# A nanobody against the aromatic face of a cold-shock domain

The nanobody covered a face of a cold-shock domain (CSD)-containing protein where β-strands display tryptophan, tyrosine, phenylalanine and histidine, with lysines around the rim. All structures and outcomes here were computed, and none came from an experiment.

Target sequence: MGERQQGTVKWFNDEKGYGFITPADGGADLFVHFKAIETSGFKALKEGQTVSFVPEQGQKGPQAAQVRPESDA

Starting nanobody: QVQLVETGGGLVQPGGSLRLSCAASGFTSGELGRGWARQVPGKGLEWVSYITDDGTAHYQDSVKGRFTISRDNAKSTVYLQMNSLKPEDTAVYYCATLYFDEDEGDSEFSWGQGTQVTVSS

Numbering runs sequentially along each chain, without an antibody scheme. Substitutions were always in the binder, and each design was built on and compared with the best so far, called the reference.

## The aromatic patch and its rim

L32F, H58Y and E104S together scored level with the starting nanobody, which remained the reference. In CDR1, F32 repeated the leucine's contacts with target K16 and Y18. In CDR2, Y58 lay against target W11 without the histidine's hydrogen bond, while S104 in CDR3 only grazed target K35.

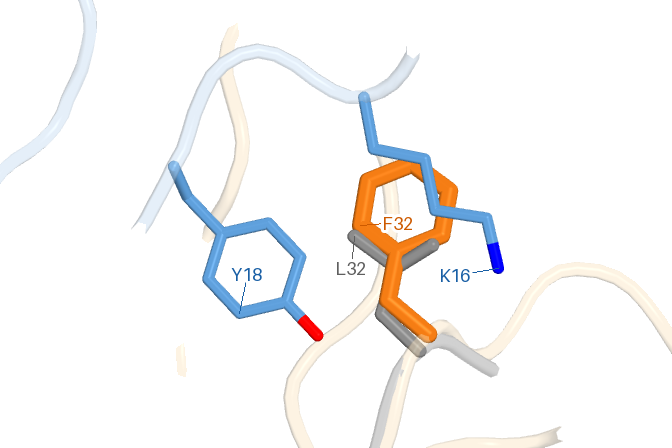
L32F beside target K16 and Y18, with the old side chain gray, the new one orange and target residues blue. Throughout, dashed lines are the polar contacts of just the one model drawn; the text follows the consensus of the predictions, so the two can differ.

The design with T52K, D106N and F109K scored far below the reference. No reliable pose emerged. Binder T52 had rested on target W11, D106 had paired with target K35 and K60, and F109 had covered target F31 and K60. Removing an acid and adding lysines plausibly suited this lysine-rimmed surface poorly.

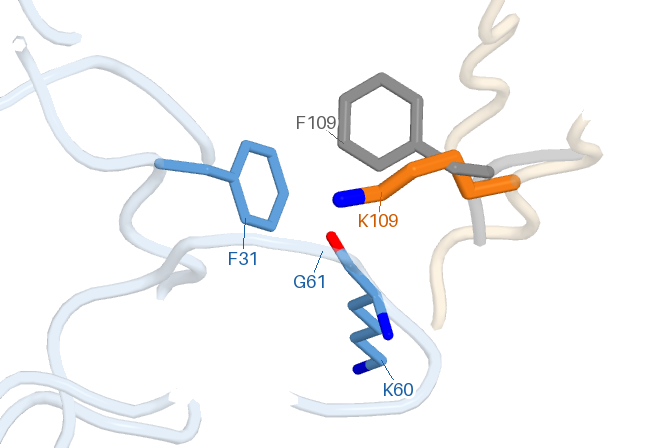
F109K laid onto the reference pose, near target F31, K60 and G61.

Y50W, H58Y and S107W were expected to leave affinity about the same. Binder Y58 spread across target K10, W11, F20 and D29, and W107 reached target H33 and K35. However, binder position 50 no longer touched target W11, and framework contacts with target Q57 and A28 disappeared, so the larger rings seemed to trade one contact for another.

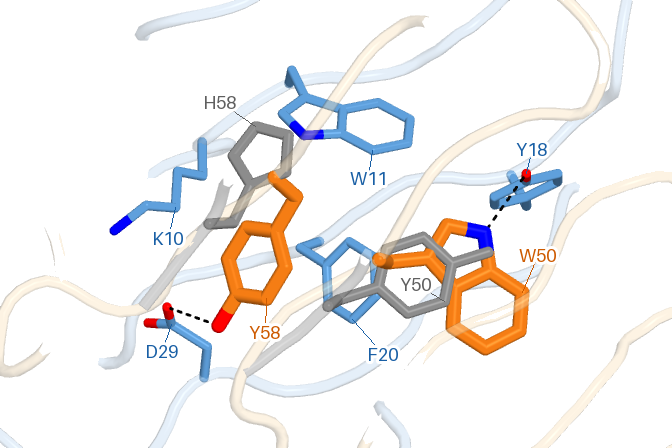
Y50W and H58Y among target K10, W11, Y18, F20 and D29.

G105D with S107P made no appreciable difference to the score. Binder D105 formed a salt bridge to target K35, and P107 settled against target H33. An exposed ion pair competes with water, which may explain the lack of gain.

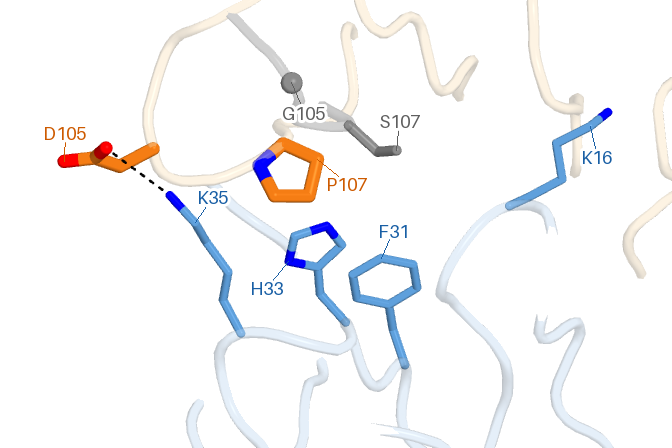
S107P and G105D near target F31, H33 and K35.

## CDR2 and the surface around target W11

The pair Y50F and H58L was expected to enhance affinity and became the reference. Binder F50 kept target Y18 and F20 but gave up contact with target W11 and the hydrogen bond to Y18. Binder L58 exchanged a hydrogen bond to target W11 for packing across W11 and F20, and framework D61 gained a salt bridge to target K10. Nonpolar cover apparently suited these rings better than the polar groups had.

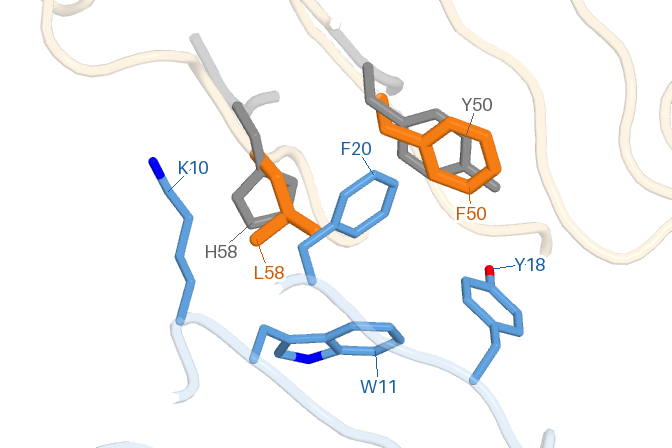
Y50F and H58L facing target K10, W11, Y18 and F20.

L58H combined with E108G was inferior by the score. The histidine recovered its hydrogen bond to target W11 but lost target F20. Binder position 108 made no lasting contact in either form, which pointed to the loss of leucine, although glycine could also have loosened CDR3.

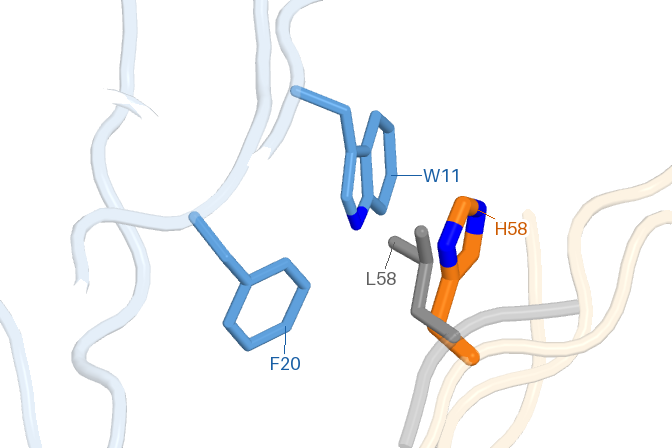
L58H beside target W11 and F20.

L32F and T56P were expected to hurt greatly. Binder F32 lay on target K16 and Y18, and P56 still touched target W11, but binder F50 lost target Y18 and L58 lost W11. Since L32F had appeared earlier without a net penalty, distortion of CDR2 by proline was a reasonable, unproven explanation.

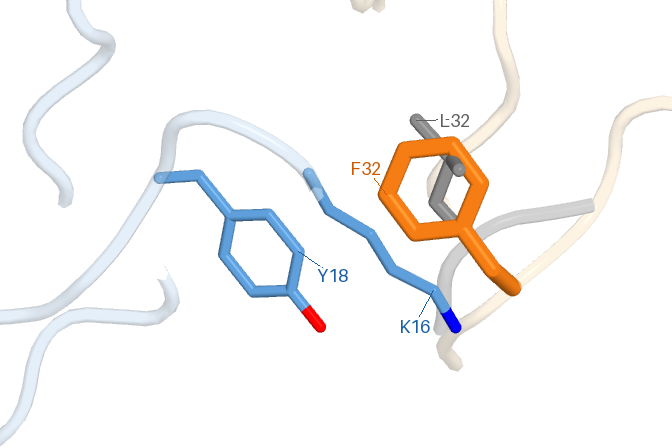
L32F next to target K16 and Y18.

With Y59N and S107L, the score held roughly steady. Binder position 59 bonded to target K10 through its backbone, which asparagine preserved. Binder L107 reached target Y18 and H33, where serine had made only glancing contact, but the combination was not carried forward.

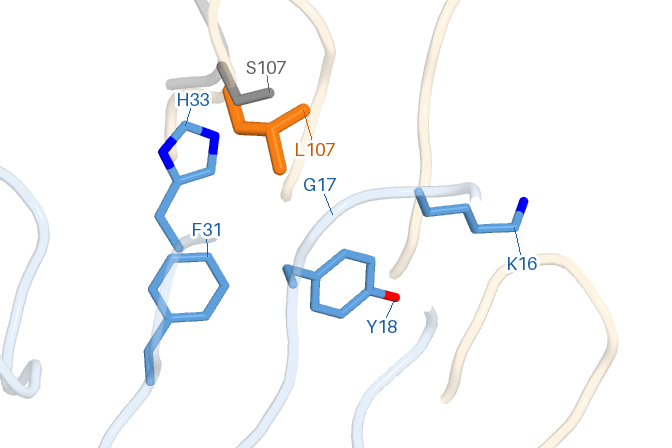
S107L near target G17, Y18, F31 and H33.

A design carrying F50Y and L58Y scored below the reference. Binder Y50 regained its hydrogen bond to target Y18, but Y58 missed target F20, and the salt bridge from binder D61 to target K10 was lost. The added hydrogen bond apparently did not compensate.

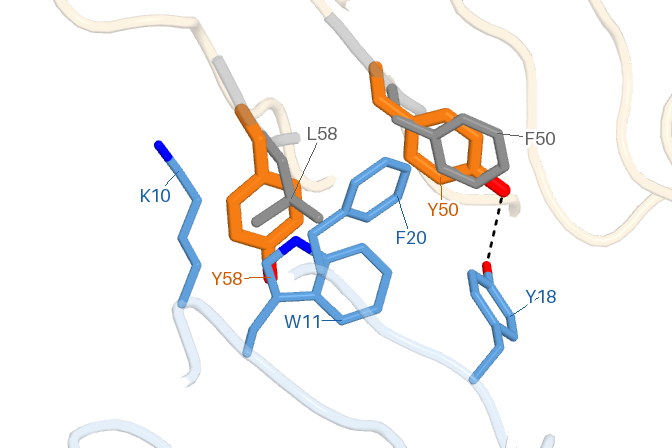
F50Y and L58Y facing target K10, W11, Y18 and F20.

L32Y plus F50G was expected to reduce affinity sharply. The complex could not be modelled with confidence. Glycine removed the ring that had covered target Y18 and F20, probably leaving a central gap, though a contribution from binder Y32 could not be excluded.

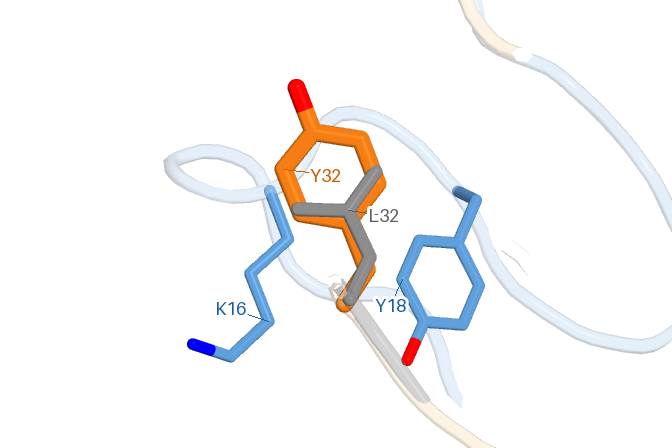
L32Y placed on the reference pose, beside target K16 and Y18.

F50Y, L58H and E108Y were together expected to hurt. The original CDR2 hydrogen bonds returned, and binder position 58 again lost target F20. Binder Y108 reached target K60, but D106 lost its salt bridge to target K35 and W111 left target G61. The result again favored the phenylalanine and leucine pair.

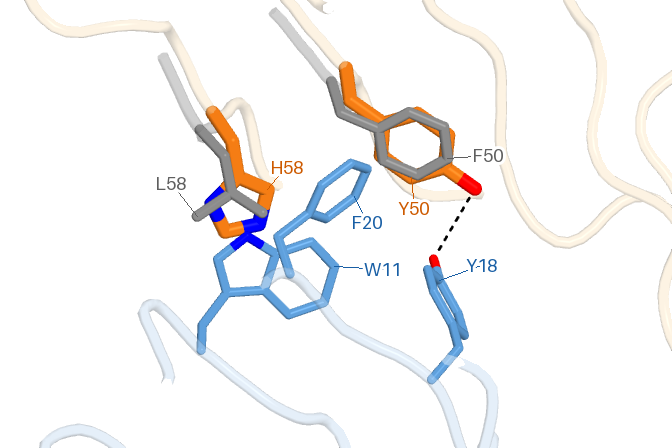
F50Y and L58H against target W11, Y18 and F20.

## CDR3 and the neighboring loops

T56I, S107M and F109M gave a design superior by the score, and it became the reference. Binder I56 kept the contact with target W11 using a more hydrophobic side chain. M107 extended over target G17, Y18 and H33 and made a backbone hydrogen bond with target K60, while M109 touched target F31 and K60. Flexible methionines may have fitted this uneven surface well, but no substitution could be credited alone.

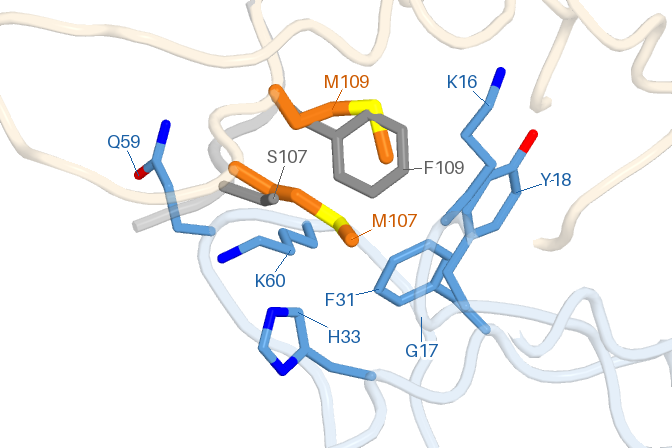
S107M and F109M among target G17, Y18, F31, H33 and K60.

Little change in affinity was expected from L32W and M109I, and neither was kept. Binder W32 added packing on target K16 and Y18. I109 lost target F31, retained K60 and made a backbone hydrogen bond with target Q59, so gains and losses may have cancelled.

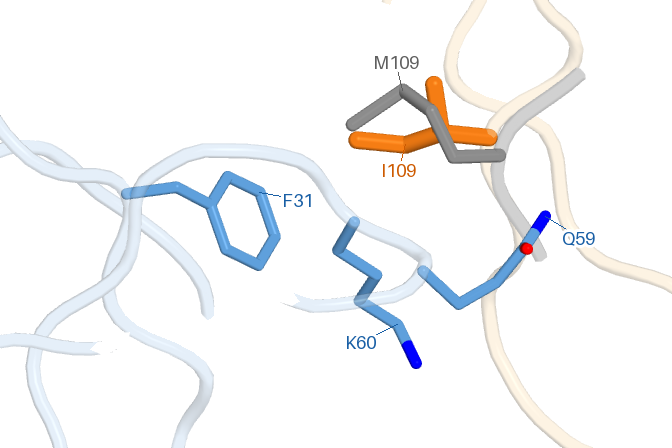
M109I near target F31, Q59 and K60.

L58A with Y59L scored below the reference. Binder A58 was too short to reach target F20, and I56 slipped off target W11. Binder L59 preserved the backbone bond to target K10, but binder K64 came close to that like charge. Thinner cover of the rings was a likely cause.

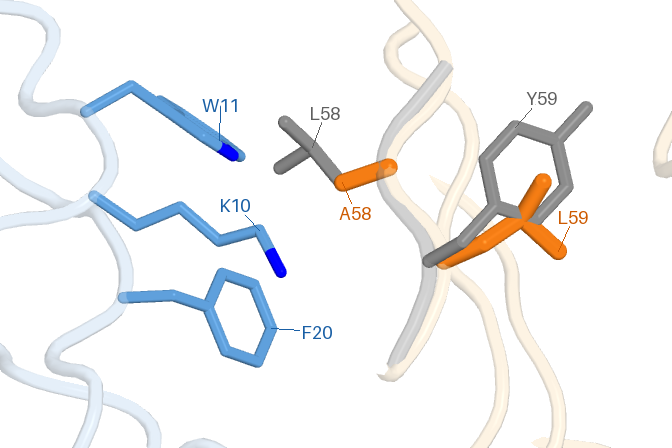
L58A and Y59L beside target K10, W11 and F20.

T52Y, L98K and M107Q were far inferior by the score. Without a dependable pose, only the old contacts offered clues. Binder L98 had sat on target Y18 and F31, where a lysine charge would be costly to bury. Glutamine also made binder position 107 more polar, and tyrosine at 52 may have crowded target W11.

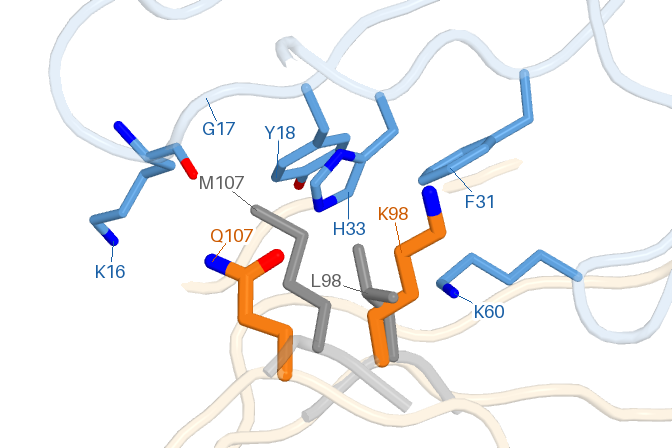
M107Q and L98K superimposed on the reference pose, near target Y18, F31 and H33.

A large loss of affinity was expected from F50L, Y59W and M109R. The binding geometry was again uncertain. Leucine removed the ring facing target Y18 and F20, and arginine introduced positive charge beside target F31 and K60. Either could have mattered, as could the bulk of binder W59.

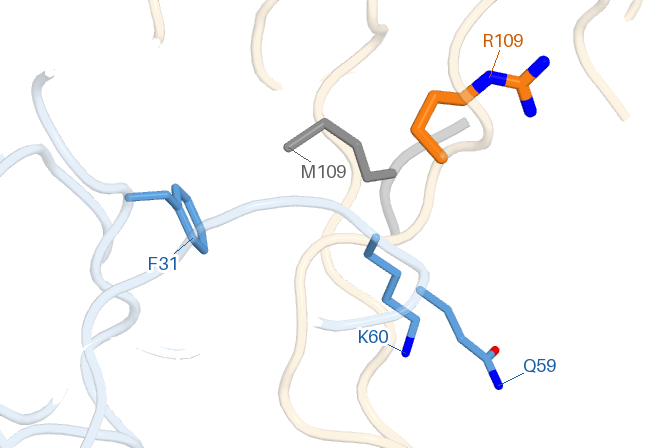
M109R near target F31, Q59 and K60.

## Loop margins and adjacent positions

D54E and D103E were expected to help, and this design became the reference. Both lengthened an acidic side chain without changing its charge. Binder E54 only brushed target N13, and E103 had no persistent partner, so the contacts did not explain the gain.

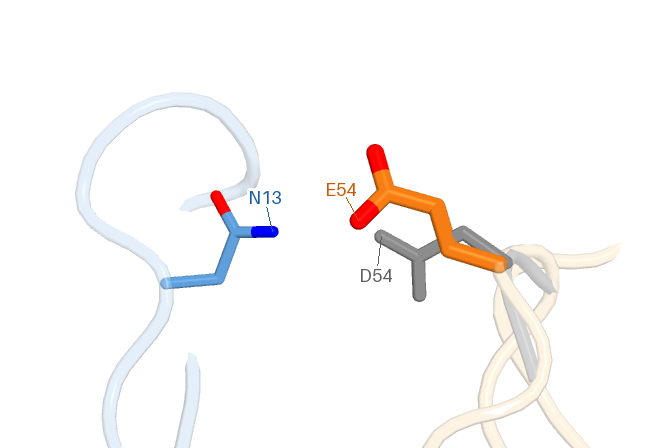
D54E beside target N13.

The combination T52I, L98P and M109V scored well below the reference. Binder I52 added contact with target K16, but both P98 and V109 lost target F31. Although binder M107 now touched that ring, D106 lost its hydrogen bond to target H33, and binder D61 lost target K10. Shorter side chains and a constrained backbone may have unsettled CDR3.

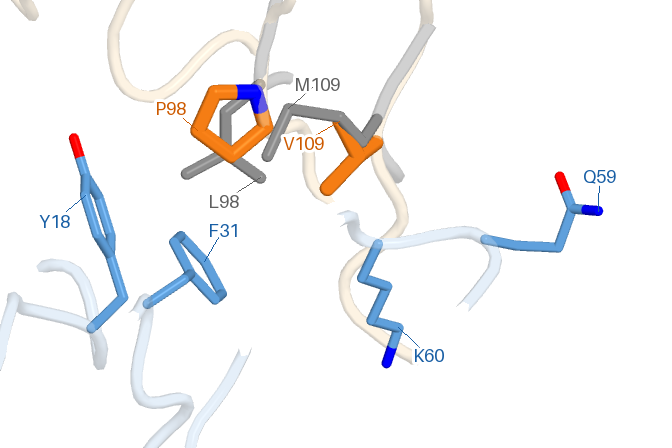
M109V and L98P near target Y18, F31, Q59 and K60.

I56Y and Y59P scored about even with the reference and were not adopted. Binder Y56 still lay on target W11, and P59 retained the backbone bond to target K10. Proline has no amide hydrogen, so that bond presumably used the carbonyl.

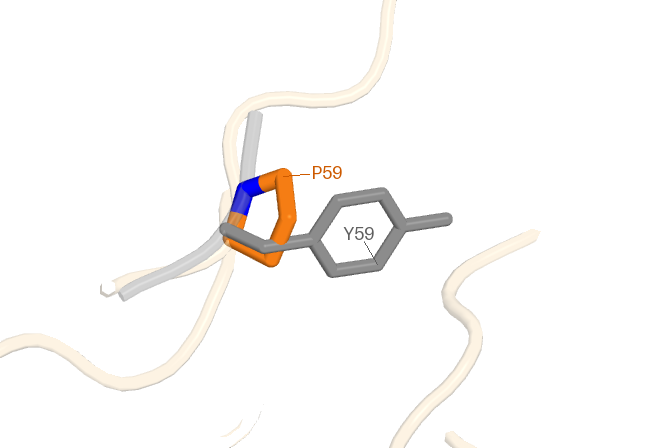
Y59P, with no target residue close enough to be drawn.

## What the predictions favor

The best design carried Y50F, D54E, T56I, H58L, D103E, S107M and F109M. It scored far above the starting nanobody, with a confidently modelled interface.

Final nanobody: QVQLVETGGGLVQPGGSLRLSCAASGFTSGELGRGWARQVPGKGLEWVSFITDEGIALYQDSVKGRFTISRDNAKSTVYLQMNSLKPEDTAVYYCATLYFDEEEGDMEMSWGQGTQVTVSS

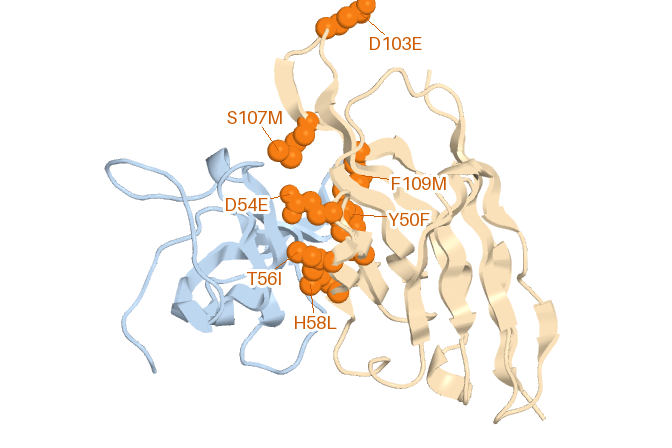
The final complex, with the target pale blue, the binder pale orange and the side chains that differ from the start as orange spheres.

The predictions favored close, nonpolar cover of the target's rings. Binder F50 and L58 worked as a pair over target W11, Y18 and F20, flanked by T52 and I56. In CDR3, L98 and methionines at 107 and 109 covered target Y18, F31 and H33. Framework W47 and W111, never varied, lay against target F20 and P62 and against target G61, respectively.

At the rim, the favored design paired binder D53, D61 and D106 with target K16, K10 and K35, and had glutamates at 54 and 103 for unclear reasons. Binder positions 32 and 59 hydrogen-bonded through the backbone and accepted varied side chains in several designs.

The predictions argued against losing the ring at binder position 50, replacing L58 with a small or polar residue, placing positive charge at 52, 98 or 109, and putting proline at 56 or 98. Each of these warnings came from combined substitutions, so it applies less certainly to any one alone.